The ribosome assembly RNA-binding protein YhbY from Erysipelothrix sp. presents a site of mixed chemistry. An exposed β-strand edge and a patch of nonpolar side chains lie among charged and amide-bearing residues, so a binder has to cover a greasy surface while accommodating the polar groups around it. All structures and outcomes here come from computation, and no change in binding has been measured.

The target sequence is: MILNNQQKKFLKSLGHELRAVVMVGKDGVNPALILNLKQALNAHELVKVSMLNTSPITVNEAAIELASETKSEVVSKVGRVIVLYKQSEKKLIQLPK

The starting design, a 70-residue minibinder, is: MEFVTKEGNFTEEEVRERALEMVDFVKENPEEAGELATAGIKDKKSGKYYTLYIEAYDEDNLRIIELKEQ

Folding the sequences together gives this model.
């Protein structure tokens, strides 16, 4: 799915209200993390991912790898926090045109 | 450390180790204090994957909410 600039801006504004955060810690990207993230994306469509200090990978590497593994879009990457978006069958988030 | 729901075969050390990573993160990112965090963790005995729900307020206030099968 390709997001235009208005859609990204809308999703970024929603991202600051997210309460559920997926953590990337010392084990980096691994099967348990990917399953956790896929379930979070399916449930919420917009998910915040935090790169803990123990993470062996950078936020840039994580953004690429996590988006690829979950087939999601990177909406925001600020400091050690990534926001990912993937539309679910329920289409919970209504994107602007 | 208190659980609302605890599933799976995990030692206190395994759970604490994941929770302490969050404490370290909050030290560097105080605006994230009180966020409900999730982490995936594998039950080595069953081979099943679980989601750990964690909340950290600061170095001394750490709350583990649930451990639930994915």
């Amino acid at each position: 799915m390709i997001l235009n600039n208005q859609q990204k801006k809308f999703l970024k504004s929603l991202g600051h209200e997210l309460r559920a955060v997926v953590m990337v810690g010392k084990d980096g990207v691994n099967p348990a993390l990917i399953l956790n993230l896929k379930q979070a994306l399916n449930a919420h469509e917009l998910v915040k991912v935090s790169m803990l200090n123990t993470s062996p990978i950078t936020v840039n590497e994580a953004a690429i790898e996590l988006a690829s593994e979950t087939k999601s879009e990177v909406v925001s990457k600020v400091g050690r926090v990534i926001v990912l978006y993937k539309q679910s069958e329920k289409k919970l988030i209504q994107l602007p045109k | 450390m208190e659980f609302v729901t605890k599933e799976g075969n995990f030692t206190e050390e395994e759970v604490r180790e994941r929770a302490l990573e969050m404490v370290d993160f909050v030290k560097e990112n105080p605006e994230e204090a009180g966020e409900l965090a999730t982490a995936g963790i594998k039950d080595k005995k069953s081979g099943k994957y679980y989601t750990l729900y964690i909340e950290a307020y600061d170095e001394d206030n750490l709350r583990i909410i649930e451990l639930k099968e994915q």

In the starting model, the binder's first strand pairs with the backbone of target V21 and M23. Its first helix lies against target M23, K26 and the stretch from S50 to T54, while its second strand and C-terminus meet the target helix containing A32. A script chooses the mutations, all of them in the binder, and each step is made on the running best and compared with it.

The first step is A39L, in the first strand, where the alanine only grazes target M23 and N36. The modelled interface improves, and the variant becomes the running best. L39 rests against target M23, as binder F25 now does too, and the backbones of binder G40 and K42 hydrogen-bond to target N30 and D27. A few contacts elsewhere lapse, but the longer side chain probably covers the methionine better than a methyl group can.

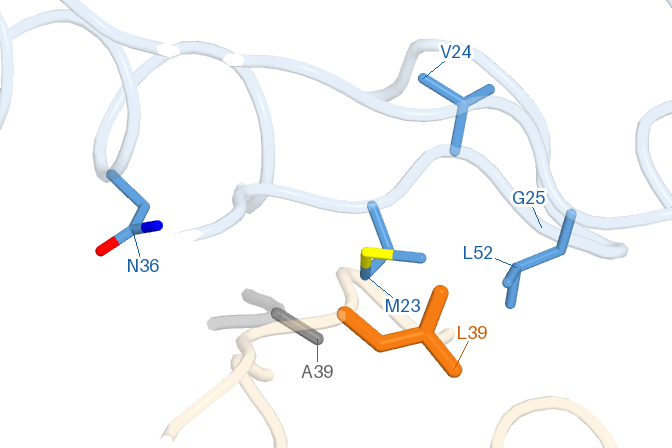
A39L is shown with target M23, V24, G25, N36 and L52; in the close-ups the old side chain is gray, the new one orange and the target's residues blue. Throughout, dashed lines are the polar contacts of just the one model drawn; the text follows the consensus of the predictions, so the two can differ.

Step 2 combines T38V/I41K/Y49W. In the first strand, T38 pairs with the target backbone and hydrogen-bonds to target N36, and I41 brushes target D27 and N30. Y49, in the second strand, lies on target N30, P31 and A32. This variant underperforms in silico and is set aside. V38 keeps the strand pairing but has no hydroxyl for target N36, K41 scarcely reaches target D27, and W49 extends to that aspartate. The backbone bonds from binder G40 and K42 also disappear. Lost hydrogen bonding is a plausible cause, though no single mutation can be blamed.

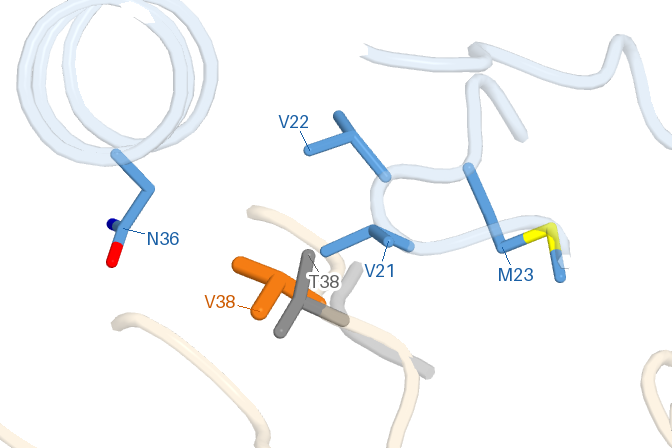
T38V is shown with target V21, V22, M23 and N36.

Step 3, L39I, replaces the leucine on target M23 with its isomer. The design is predicted to bind more weakly, so leucine stays. I39 still meets the methionine, and the contacts alone do not explain the difference. Branching nearer the backbone may simply fit this surface less well.

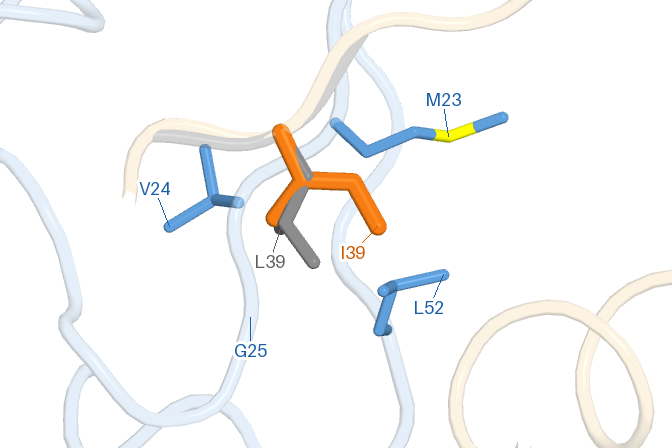
L39I is shown with target M23, V24, G25 and L52.

In step 4, E21V alters a helix residue that hydrogen-bonds to target T54 and to the backbone of target K26. The modelled interface deteriorates sharply, and the mutation is discarded. No reliable binding arrangement emerges. Valine is short, cannot form either bond and is poorly suited to helices, any of which could contribute.

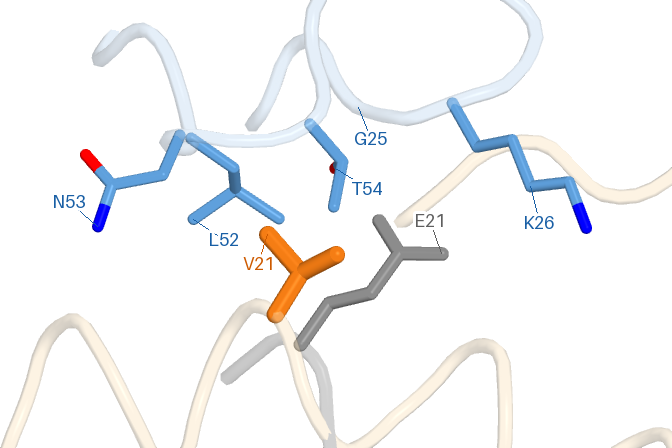
E21V is overlaid on the earlier design's pose, near target G25, K26, L52, N53 and T54.

Step 5 makes I41R/T51S at two lightly engaged positions: I41 skims target D27 and N30, and T51, in the second strand, skims target A32 and N36. The pair scores far below the running best and is dropped. The binder can no longer be placed with confidence, which such faint prior contacts do not explain. An arginine near a target aspartate evidently guarantees no gain.

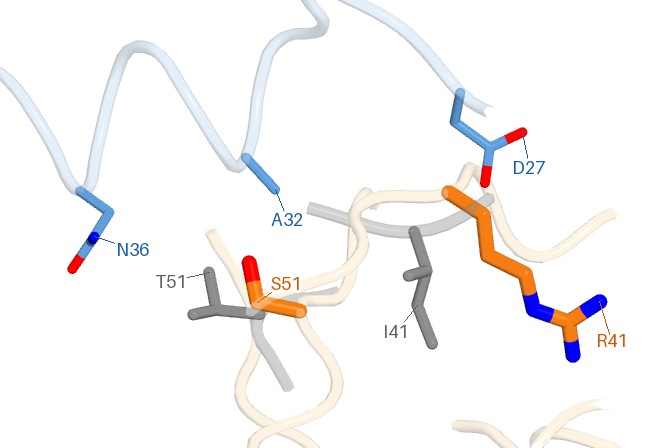
I41R/T51S is overlaid on the earlier design's pose, near target D27, A32 and N36.

Step 6 changes the helix with F25I/E28L. The F25 ring sits on target M23, S50 and L52, while E28 hydrogen-bonds to target N53 and forms a salt bridge with target R80. Together the mutations are predicted to diminish binding greatly, and neither is kept. The model offers no dependable complex to inspect. Removing a broad aromatic contact and a polar anchor at once probably leaves the helix with too little support.

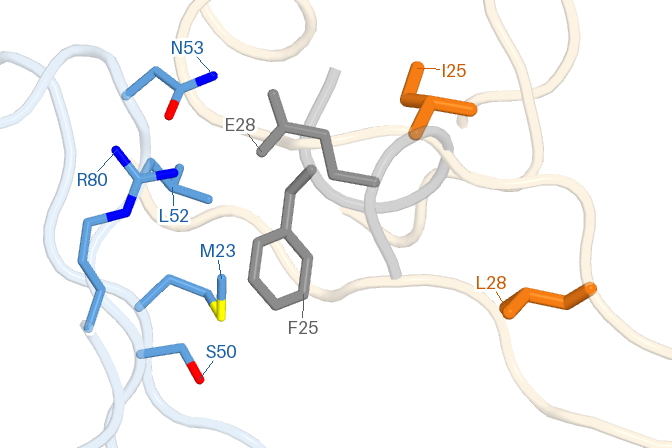
F25I/E28L is overlaid on the earlier design's pose, near target M23, S50, L52, N53 and R80.

Step 7 introduces T38S/T51L/E69L. T38 pairs with target V21 and M23 and bonds to target N36, T51 is at the fringe of target A32 and N36, and E69, in the third strand, has no lasting contact. The variant is predicted to bind more tightly, and all three mutations are carried forward. S38 retains the pairing and the bond to target N36 and adds one to the backbone of target V21. L51 settles against target N36, while L69 stays clear of the target. The backbone of binder loop residues P30 to E32 also engages target R19 and A20, although binder E21 loses its bond to target K26. The gain may reflect both added backbone bonding and fuller packing.

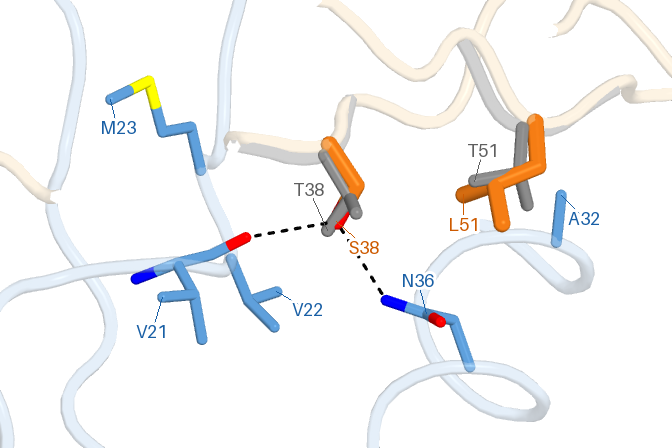
T38S/T51L is shown with target V21, V22, M23, A32 and N36.

Step 8 is G34E/Y49S. The loop glycine shares a backbone hydrogen bond with target A20, and Y49 covers target N30, P31 and A32. The modelled interface deteriorates, leaving the running best unchanged. E34 contacts target R19 to V21 and forms a salt bridge with target K48, but the loop's backbone bonds to target R19 and A20 are lost. S49 no longer reaches target P31. The new ion pair apparently cannot offset a rearranged loop, a missing ring, or both.

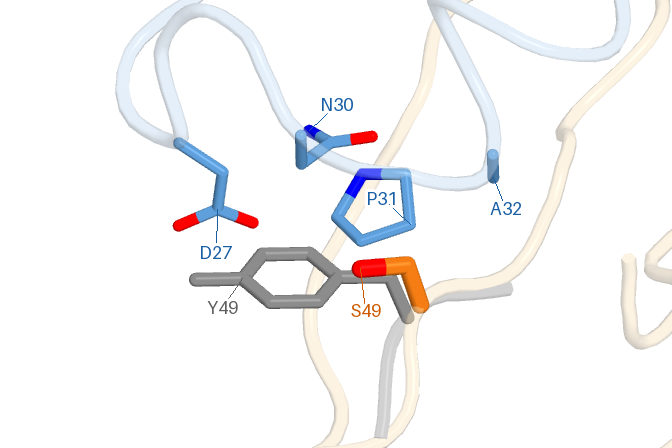
Y49S is shown with target D27, N30, P31 and A32.

Step 9 tests E21M, where the glutamate now both touches and hydrogen-bonds to target T54. It scores below the running best and is not adopted. M21 preserves the contact with the threonine but loses the bond. Considered alongside valine, this suggests that a long side chain helps hold the arrangement together and that the carboxylate adds something further.

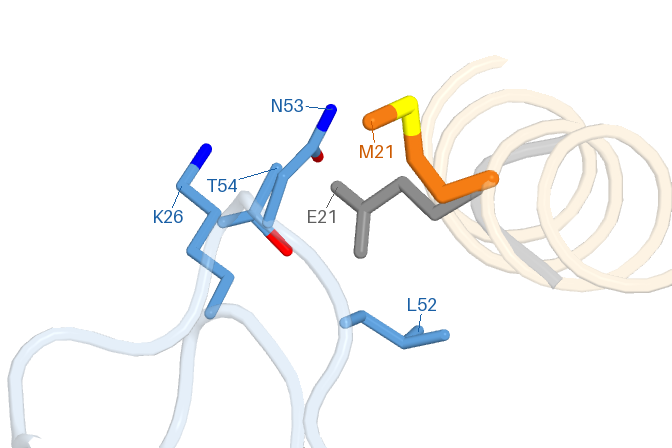
E21M is shown with target K26, L52, N53 and T54.

Step 10 applies E21Y/G34Q/Y50L. E21 bonds to target T54, G34 bonds to the backbone of target A20, and Y50, in the second strand, is only just in contact with target A32. The design is predicted to bind much more weakly and is rejected. Its position on the target is uncertain. The result fits the earlier losses when binder E21 or G34 is replaced, but the three effects cannot be separated.

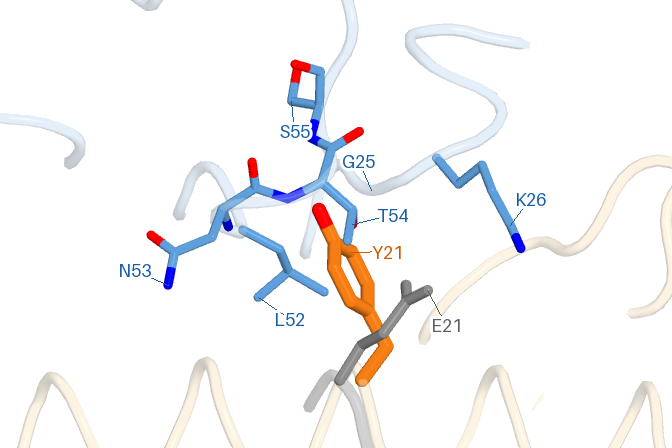
E21Y is overlaid on the earlier design's pose, near target G25, K26 and L52 to S55.

In step 11, E17N/I41D replaces a helix glutamate salt-bridged to target K26 and the isoleucine bordering target D27 and N30. This variant underperforms by a wide margin in silico and goes no further. No convincing complex is obtained. Electrostatics offers a possible reason, since one mutation removes the lysine's charge partner and the other puts an acid near a target acid.

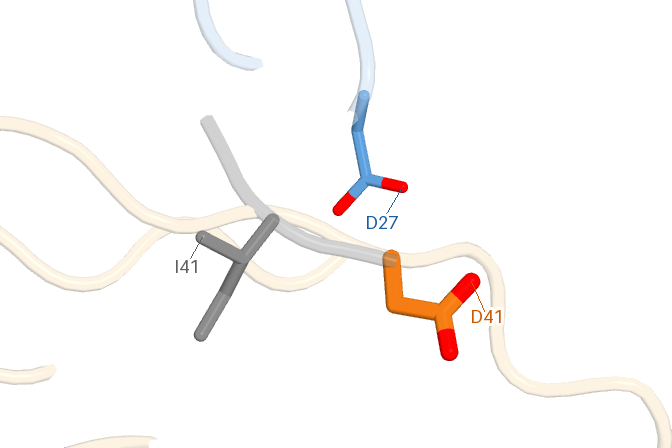
I41D is overlaid on the earlier design's pose, near target D27.

Step 12 comprises E17A/A33S/L51I. E17 pairs with target K26, the backbone of loop residue A33 bonds to target R19, and L51 leans on target N36. The set is predicted to diminish binding, so the running best stands. Neither A17 nor S33 holds a stable contact, and the backbone bonds from binder P30 to E32 vanish. I51 touches both target A32 and N36, which makes the lost polar interactions the likelier explanation.

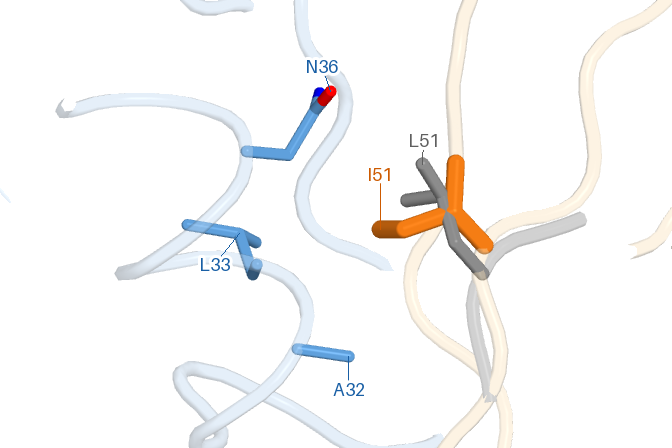
L51I is shown with target A32, L33 and N36.

Step 13 brings A33L/A37L/Y49E. A33 bonds through its backbone to target R19, A37 in the first strand touches target M23, and Y49 spans target N30 to A32. The modelled interface deteriorates severely, and the set is abandoned. With no trustworthy placement, the cause is unresolved. One candidate is the exchange of an aromatic ring for a charge over the nonpolar target P31 and A32.

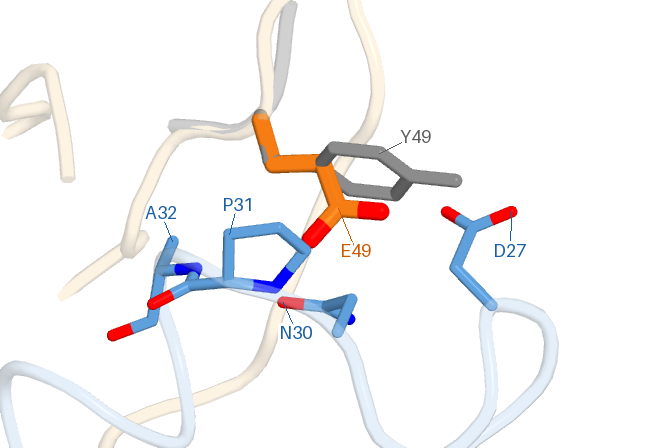
Y49E is overlaid on the earlier design's pose, near target D27, N30, P31 and A32.

Step 14 alters the loop with E31F/E32I. The E31 backbone bonds to target R19, while E32 bonds to the backbone of target A20, forms a salt bridge with target K48 and touches target V81. The result scores below the running best and is not retained. F31 makes a backbone bond to target K48, but I32 only grazes target M23 and S50, and the bonds from binder P30 and G34 are lost. The loop seems to surrender its polar contacts for little packing in return.

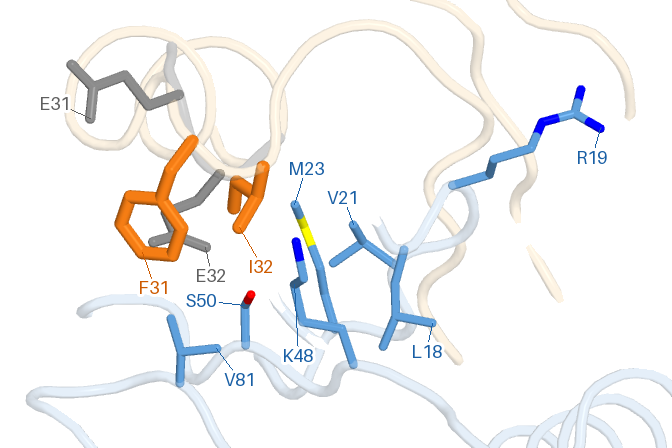
E31F/E32I is shown with target L18, R19, V21, M23, K48, S50 and V81.

Step 15 is E35D/A37M. E35, in the loop, has no persistent partner on the target, and A37 touches target M23. The pair outperforms the running best in silico and replaces it. D35 also makes no regular contact, and M37 remains on target M23. Binder E21 regains its bond to the backbone of target K26, and binder F25 reaches target A20. Fuller coverage by the flexible methionine is a reasonable explanation, although its effect is not isolated.

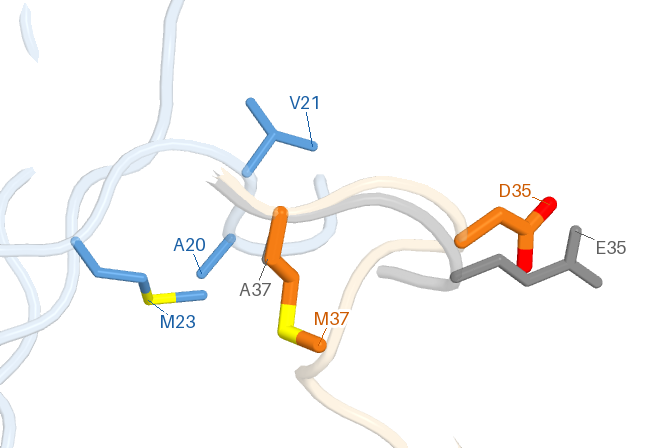
E35D/A37M is shown with target A20, V21 and M23.

In step 16, M37Q/L39V changes two strand residues that lie on target M23, with L39 by now also reaching target V24 and L52. Binding is predicted to be weaker, and both earlier residues remain. Q37 keeps its contact and adds a bond to the backbone of target A20, but V39 touches only target M23. The helix also loses its hydrogen bonds to target K26 and N53. A more polar, less extensive cover probably suits this patch poorly.

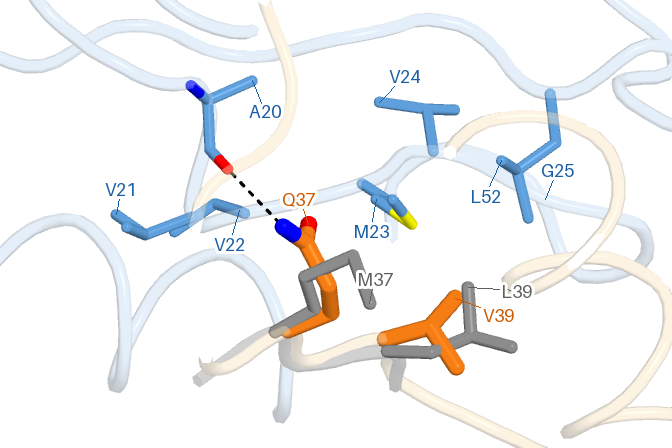
M37Q/L39V is shown with target A20 to G25 and L52.

Step 17 makes E32F/G40N. E32 has a backbone bond to target A20 and a salt bridge with target K48, and the backbone of G40, in the first strand, bonds to target N30. The mutations are predicted to boost binding and enter the running best. Those polar interactions give way to packing, with F32 against target V21, K48 and V81, and N40 against target A32. Binder M22 reaches target L52 and binder D35 meets target R19, although binder R18 trades a salt bridge with target D27 for proximity to the like-charged target K26. The ring may fill a surface that isoleucine misses in step 14, but both comparisons include a second mutation.

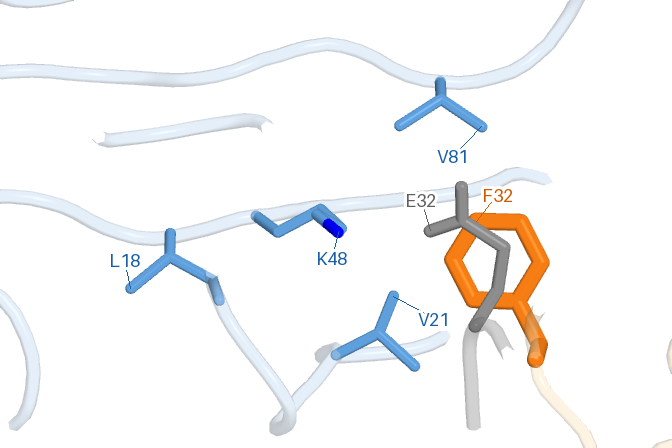
E32F is shown with target L18, V21, K48 and V81.

Step 18, L51R, replaces the leucine resting on target N36. Predicted binding is essentially unchanged, and the running best keeps leucine. R51 maintains that contact and adds a hydrogen bond to target Q39. A bond at this edge may be worth about as much as it costs to desolvate and immobilize the arginine.

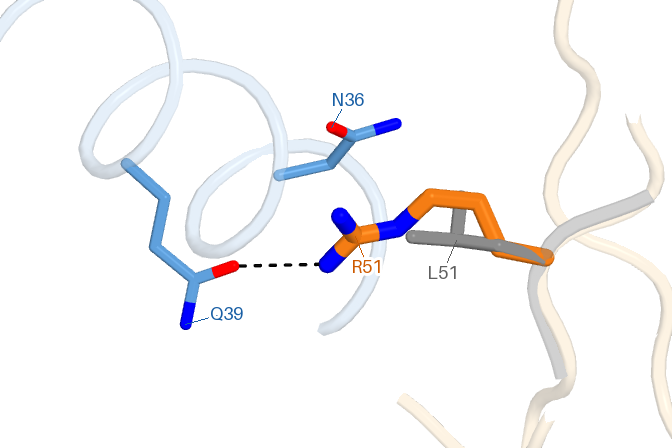
L51R is shown with target N36 and Q39.

The best design overall comes from step 17 and carries E32F/E35D/A37M/T38S/A39L/G40N/T51L/E69L. It scores far above the starting design in silico, and its interface is modelled with confidence.

The final sequence is: MEFVTKEGNFTEEEVRERALEMVDFVKENPEFAGDLMSLNIKDKKSGKYYLLYIEAYDEDNLRIIELKLQ

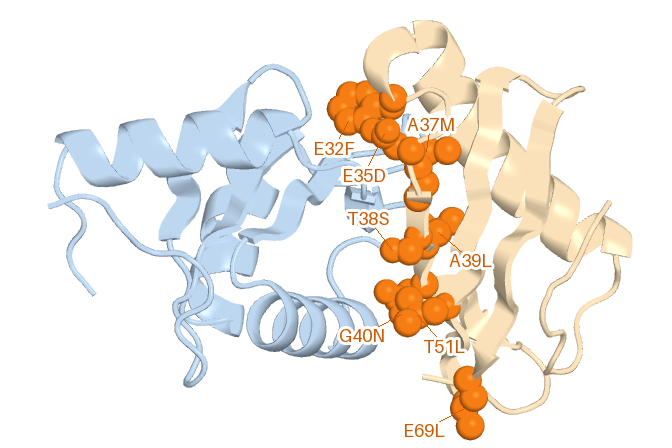
The whole final complex is shown with the target in pale blue, the binder in pale orange and the side chains that differ from the start as orange spheres.

The predictions favor a binder that pairs with the target strand from R19 to M23, through binder positions 36 and 38, and surrounds target M23 with nonpolar side chains. Binder M22, F25, M37 and L39 supply that cover, with leucine preferred to both alanine and isoleucine at position 39. At binder position 21 they favor glutamate, which hydrogen-bonds to target T54.

Evidence from combined mutations is less direct. It supports an aromatic ring at binder position 32 over target V21, K48 and V81, a small hydroxyl-bearing residue at 38, tyrosine at 49 beside target N30 and A32, and glutamate at 28 near target N53. Binder position 51 accepts either leucine or arginine against target N36. The predictions disfavor nonpolar replacements for binder E21 and smaller side chains at 25 and 39. Variants that put a charge at binder position 41, replace binder G34 or remove the acid at binder position 17 also fare worse in the models, always alongside other mutations.